Designing a minibinder against a UspA domain protein

The target is a UspA domain-containing protein from the Terrabacteria group, a member of the universal stress protein family. The site combines the strand at its C-terminus, the loop leading into that strand, two flanking helices and a patch around its N-terminus.

Target sequence: MFKNILLPYDFENDFSAIPDYLEKVTDEDSVVVIYHVVTENDLAISVKYYNKHKEDIIREKEKKLTPFLRELEKRDIQYKIDVDFGHIKDTILEKITSGDINNGEFDLVIMSNHRVDLNIKHVLGDVTHKIAKRSSVPVLIVK

Starting binder, 64 residues: EPEIEVYFPAETANNRVLRRLMRRMLRFLEEELSESSGGFSKEYRRRLRRMIKRIKRLMKEASQ

Co-folded model of the target and the binder:
Amino acid sequence: MFKNILLPYDFENDFSAIPDYLEKVTDEDSVVVIYHVVTENDLAISVKYYNKHKEDIIREKEKKLTPFLRELEKRDIQYKIDVDFGHIKDTILEKITSGDINNGEFDLVIMSNHRVDLNIKHVLGDVTHKIAKRSSVPVLIVK
Amino acid sequence: EPEIEVYFPAETANNRVLRRLMRRMLRFLEEELSESSGGFSKEYRRRLRRMIKRIKRLMKEASQ
Repeated sequence: MFKNILLPYDFENDFSAIPDYLEKVTDEDSVVVIYHVVTENDLAISVKYYNKHKEDIIREKEKKLTPFLRELEKRDIQYKIDVDFGHIKDTILEKITSGDINNGEFDLVIMSNHRVDLNIKHVLGDVTHKIAKRSSVPVLIVK
Repeated sequence: EPEIEVYFPAETANNRVLRRLMRRMLRFLEEELSESSGGFSKEYRRRLRRMIKRIKRLMKEASQ
């Protein structure tokens, strides 16, 4: 079983299949780090037009995760949430390299590549595959 | 029907930790293939077999 899993999460992809795969690759000692990156553009909009601080944005993203967290809790999957700000691809790659402060090095990255909006199916430069090709840790992509 | 792809770091063959992770992934892929009596397409099953064969080849080369 994998022990320290990074799960890059974004709200534009469908993660409904992910809990079942996590259940297959984890055990009671495993921890899933749910990792969301807020883009520089979204940060700028939140600060300028909505007068929010980073802490407000983090709390809002954590609240939006609630349905997904319930699916993990149903399966007794241990998790933590981590939110950073930056460029999506570079920030995720840095996280893979750095590991988790409490749990150390990741032994698996799981990514969803099932977009909710299918209108851009053939857009080159898919961030998921770019991360997978450069990761220092094995990557499982669920499509 | 969800489908999977697996990627490994380029220098996996010389890293004992990464070889252990390859073994865990191999076991997972073999279990996925064995449960395929349900809804997996022939193309997806072939892709799983190719991934399994590639991992086994990498592990064999690393042991030499």

The structures and binding outcomes here are all a model's predictions, not measurements.

At the start, binder residues E3, E5 and Y7 pair as a strand with target K143, I141 and V139 through backbone hydrogen bonds. The binder's next loop lies against target P138, and its first helix reaches target F2, Y21 and K24. Each candidate is made from, and compared with, the best design so far, called the template. Replacements always refer to the binder.

1. The first candidate combines I4M and P9H, and it scores far below the template. In the binder's strand, I4 nestles against target Y21, L140 and V142, while P9 in the binder's loop rests on target S136, V137 and P138. With both replaced, the model cannot place the binder reliably, and the loss cannot be assigned to either change.

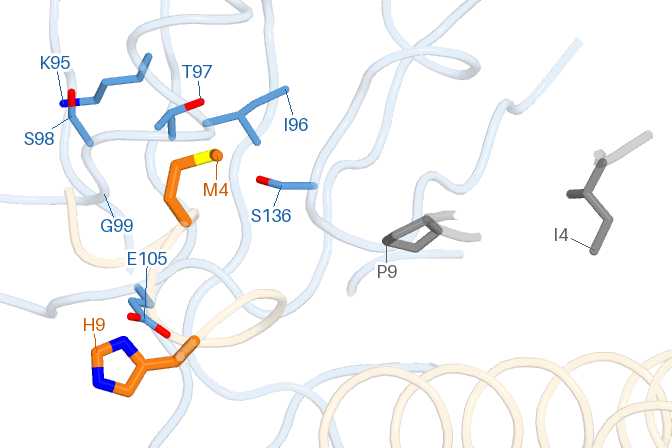
I4M and P9H are laid onto the template's pose, with old side chains gray, new ones orange and target residues, including K95, E105 and S136, blue. Throughout, dashed lines are the polar contacts of just the one model drawn; the description keeps to bonds found in a majority of the models.

2. R24A leaves predicted binding about the same. The arginine, in the binder's helix, forms a salt bridge with target D107, hydrogen bonds to the backbone of target M1 and touches target F2. Alanine keeps only the F2 contact, so those polar interactions seem to bring little net benefit. The template stays.

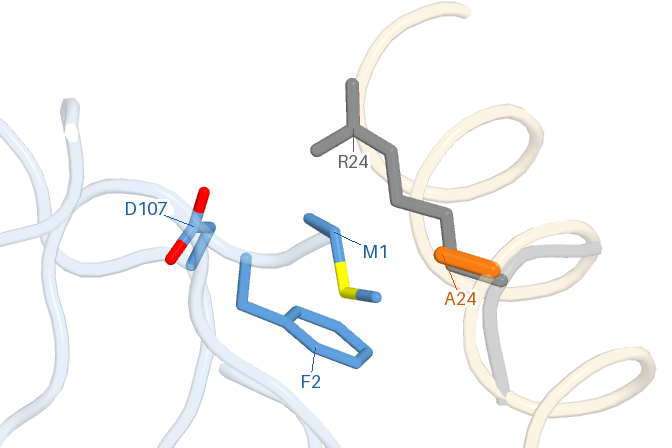
R24A is shown with target M1, F2 and D107.

3. R24L is predicted to bind far better. Like alanine, leucine gives up the salt bridge and hydrogen bond while still touching target F2. Its larger nonpolar side chain probably covers that aromatic ring more fully, without the cost of drawing a charge out of water. This candidate becomes the template.

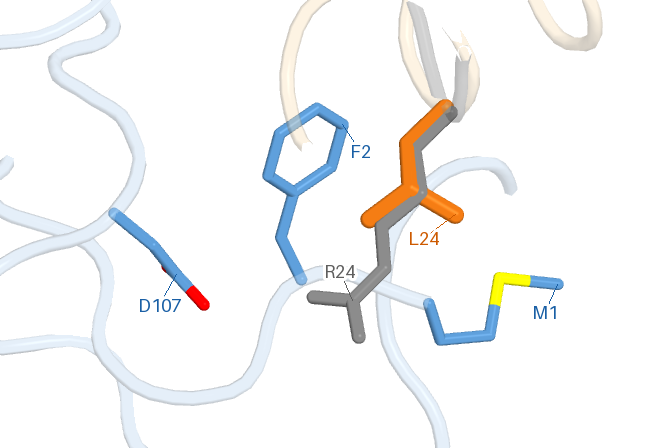
R24L appears beside target M1, F2 and D107.

4. For I4M alone, the predicted effect is strongly negative. Isoleucine sits among target Y21, L140 and V142, whereas methionine yields no dependable binding arrangement. Both are hydrophobic, so this patch may prefer a compact, branched side chain to a long, flexible one. This replacement could be enough to account for candidate 1.

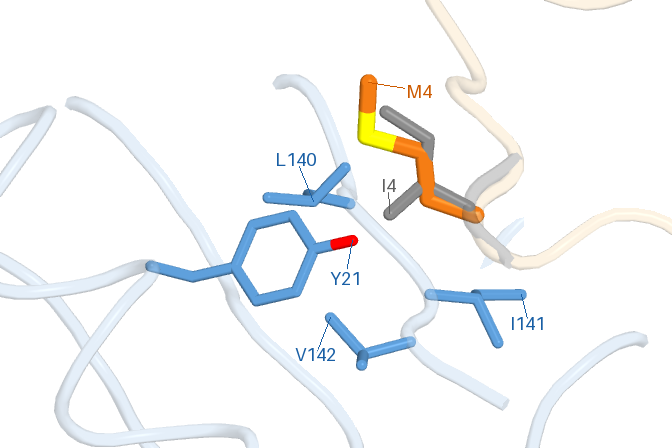
I4M is shown with target Y21, L140, I141 and V142.

5. With L24F, the binder is much less likely to bind, by the model. Phenylalanine keeps the contact with target F2 and reaches target M1, and binder E32 gains a hydrogen bond to target Y21. These added contacts do not explain the loss, though the rigid ring may fit less comfortably than leucine.

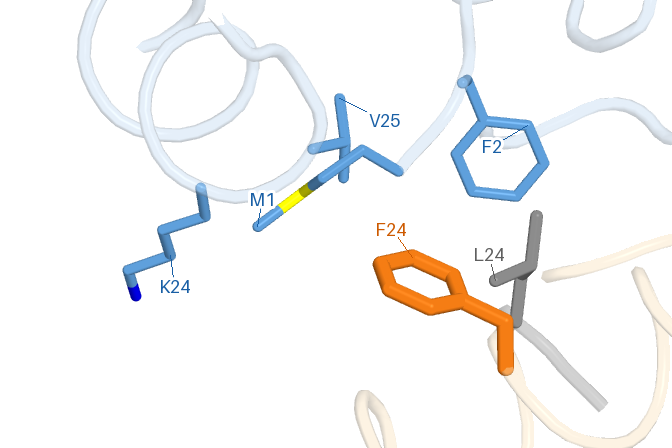
L24F is shown with target M1, F2, K24 and V25.

6. The pair L18T and L24V scores below the template. In the binder's helix, L18 only grazes target S136, V137 and P138, and threonine makes no lasting contact. Valine still meets target F2, and binder E32 again gains a hydrogen bond to target Y21. Reduced nonpolar coverage is a plausible cause, but either position could be responsible.

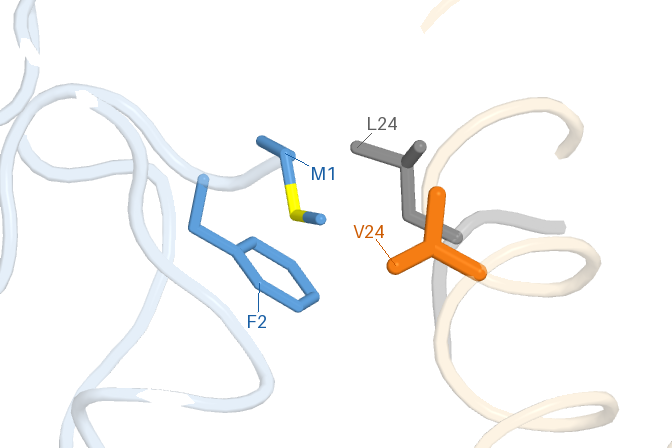
L24V appears beside target M1 and F2.

7. L21F is predicted to destabilize the complex. This helix leucine touches target F2, D107 and P138, and phenylalanine exchanges D107 for target L108. Nearby, binder R20 gains a salt bridge to target D107 and a hydrogen bond to the backbone of target M1, a residue that binder L24 now touches too. The contacts offer no clear reason for the decline, a reminder that having more of them need not help.

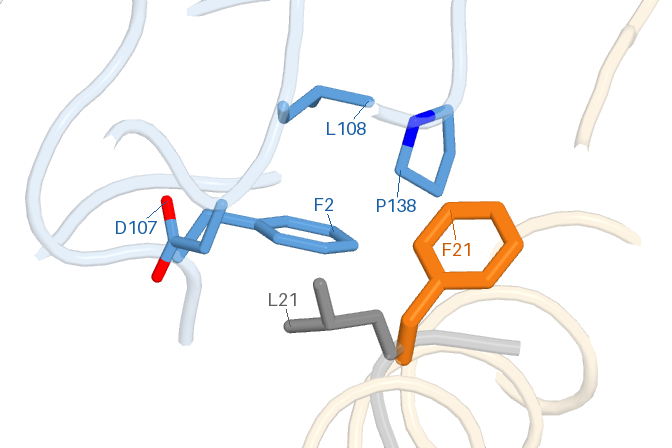
L21F is shown with target F2, D107, L108 and P138.

8. Together, F8L and P9M give a candidate predicted to bind far worse. Both original loop residues lie against target P138, and the proline also meets target S136 and V137. The model finds no convincing placement for the altered binder. Losing the aromatic ring, the stiff proline or both may unsettle the loop.

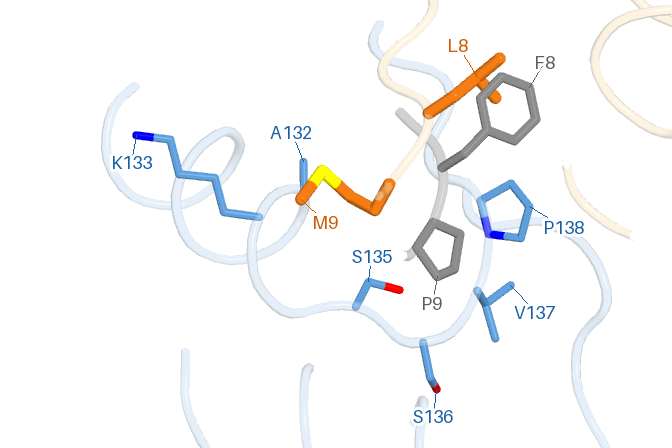
F8L and P9M are shown with target A132, K133 and S135 through P138.

9. The candidate carrying I4L and L21R scores above the template. Leucine at binder position 4 retains the contacts with target Y21, L140 and V142. Arginine at binder position 21 leaves target F2, stays against target D107 and P138, and forms a salt bridge with target E105. A positive charge plausibly suits this acidic loop, while leucine keeps a branched shape in the hydrophobic patch, but their contributions are not separated here. Both join R24L in the new template.

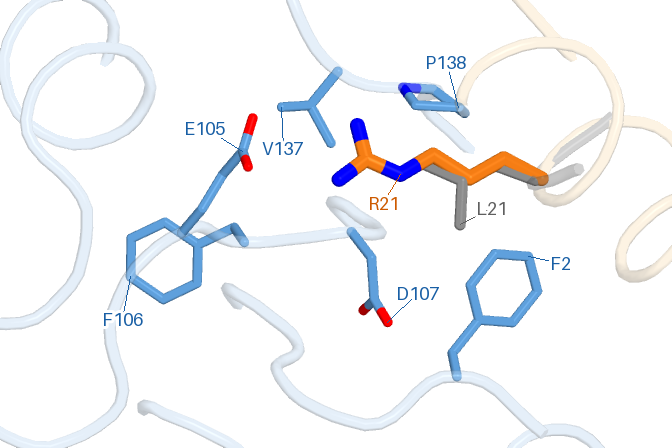
L21R is shown with target F2, E105, F106, D107, V137 and P138.

10. Combining L4I with Y7H has a strongly negative predicted effect. The restored isoleucine touches the same target residues as leucine. Further along the binder's strand, Y7 spans target H129, A132, K133 and I141. Histidine preserves the backbone bond to target V139 but loses H129 and K133, and new contacts from binder P2 to target A17 and binder E5 to target H129 apparently do not compensate. Either replacement may contribute.

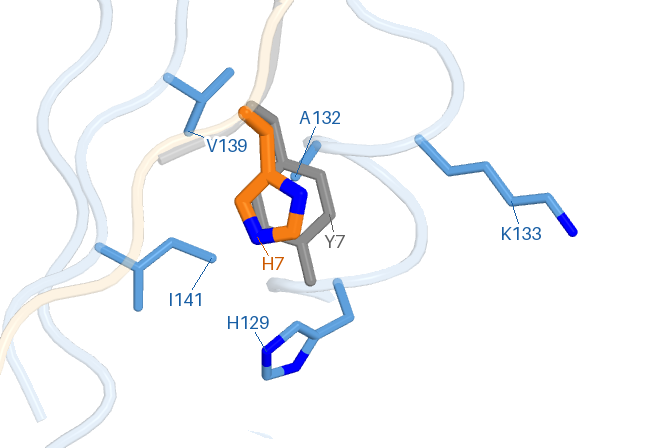
Y7H is shown with target H129, A132, K133, V139 and I141.

11. E3L with E35D scores about level with the template, which is kept. Leucine maintains the packing and backbone hydrogen bond with target K143, as strand pairing needs no glutamate side chain. In the binder's helix, the shorter aspartate loses the salt bridge that E35 makes with target K24. That bridge seems dispensable, unless the two changes offset each other.

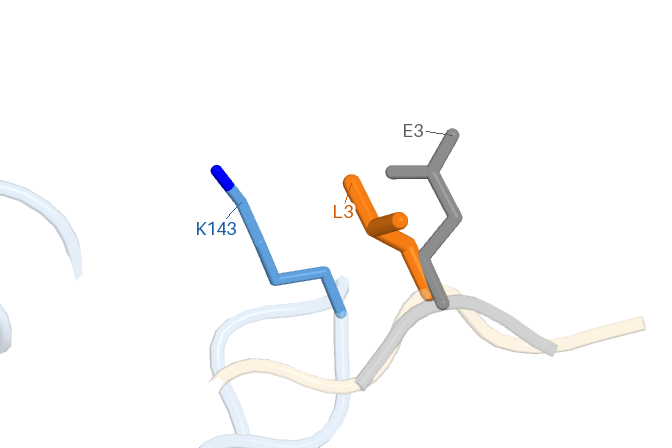
E3L appears beside target K143.

12. On its own, P9H is predicted to destabilize the complex greatly. Histidine trades proline's packing against target S136, V137 and P138 for a hydrogen bond to the backbone of target K133. Binder F8 loses its contact with target P138, though binder M22 gains one, and binder E3 stops packing against target K143. Proline's ring probably both fits this surface and holds the loop in shape.

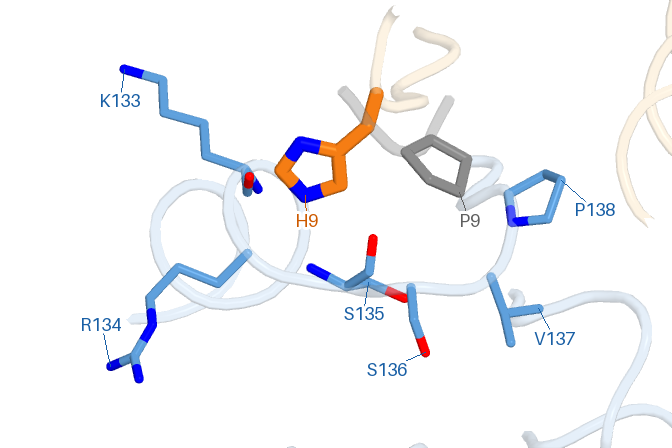
P9H is shown with target K133 through P138.

13. Y7H alone is predicted to bind worse. Histidine again keeps target A132, I141 and the V139 backbone bond while losing H129 and K133, and binder E5 picks up packing against target H129. Tyrosine's longer reach seems useful for covering the target helix. The drop is smaller than in candidate 10, which suggests that leucine is preferable to isoleucine at binder position 4, at least alongside this histidine.

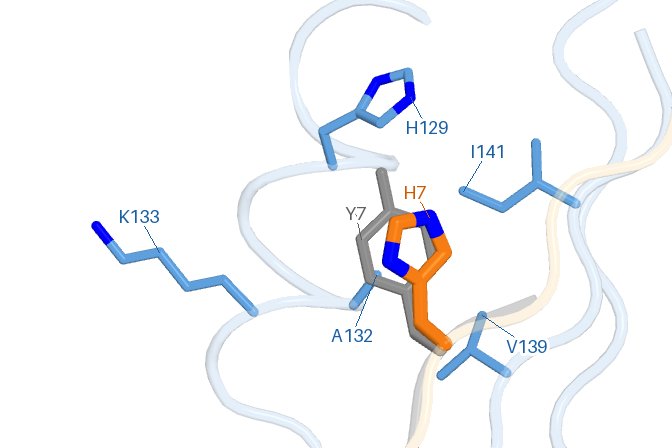
Y7H appears among target H129, A132, K133, V139 and I141.

14. E5Q and F28Y together make binding much less likely, by the model. Binder E5 forms a salt bridge with target K143 and a hydrogen bond to target H129, while binder F28 lies among target Y21, K24, V25 and L140. No reliable complex emerges for the candidate. Removing the charge or adding a hydroxyl to a largely nonpolar contact could each be costly.

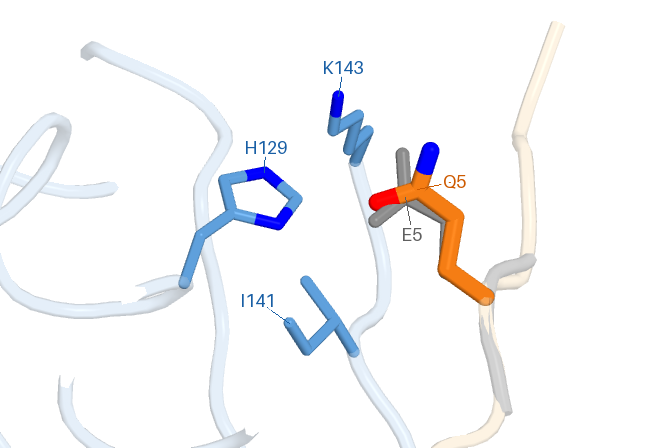
E5Q is shown with target H129, I141 and K143.

15. The predicted effect of S34R is neutral. Neither serine nor arginine at this helix position engages the target consistently, so the added charge has no evident partner there. The template is unchanged.

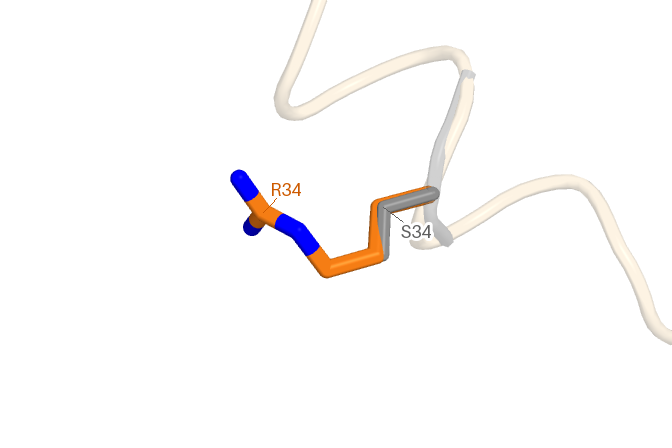
S34R is shown, with no target residue close enough to draw.

16. F40Q scores about the same as the template and is not carried forward. This binder loop position makes no sustained target contact with either side chain, which probably explains why exchanging an aromatic ring for a polar amide matters so little.

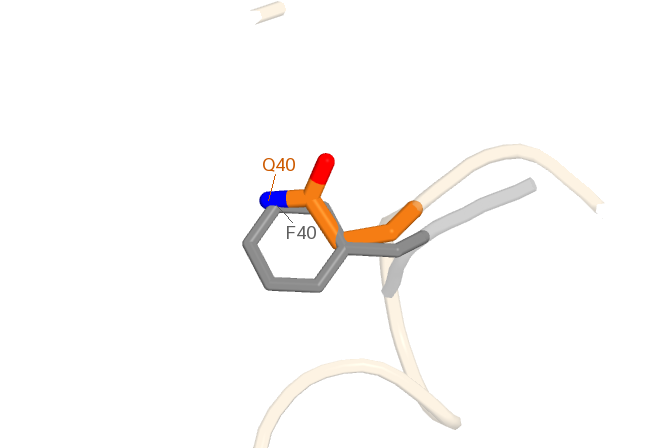
F40Q is shown, with no target residue near enough to include.

17. With E3Q, predicted binding is essentially unchanged, and the template stands. Glutamine keeps both the backbone hydrogen bond and the packing with target K143. Taken with candidate 11, this suggests that binder position 3 works mainly through its backbone and needs no negative charge.

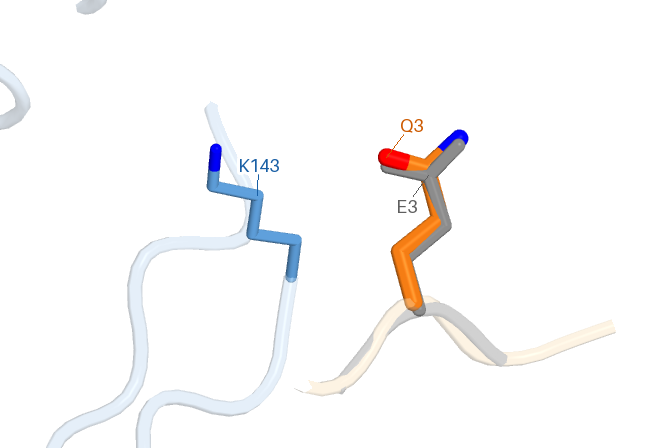
E3Q appears beside target K143.

The best design is candidate 9, which carries I4L, L21R and R24L and is predicted to bind far better than the starting binder, with a confidently modelled interface.

Final sequence: EPELEVYFPAETANNRVLRRRMRLMLRFLEEELSESSGGFSKEYRRRLRRMIKRIKRLMKEASQ

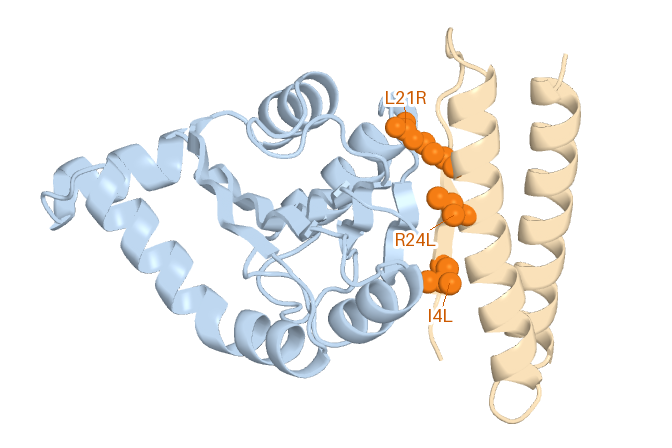
The whole final complex is shown with the target pale blue, the binder pale orange and the side chains that differ from the start as orange spheres.

The predictions favor a binder strand paired with target V139, I141 and K143. Along it, they prefer a branched hydrophobic residue at position 4, probably leucine, against target Y21, L140 and V142, and tyrosine at position 7 reaching target H129 and K133. Proline at binder position 9 suits the surface around target P138. Binder E5, F8 and F28 are sensible to retain, although each is changed only in combination.

In the binder's helix, the predictions favor a medium-sized aliphatic side chain, leucine, at position 24 against target F2. Arginine at binder position 21, near target E105 and D107, belongs to the best combination but is never tested alone. Binder positions 3, 34, 35 and 40 tolerate the replacements tried. The binder choices predicted to hurt, and so best avoided, are methionine at position 4, histidine at 7 or 9, and phenylalanine at 21 or 24.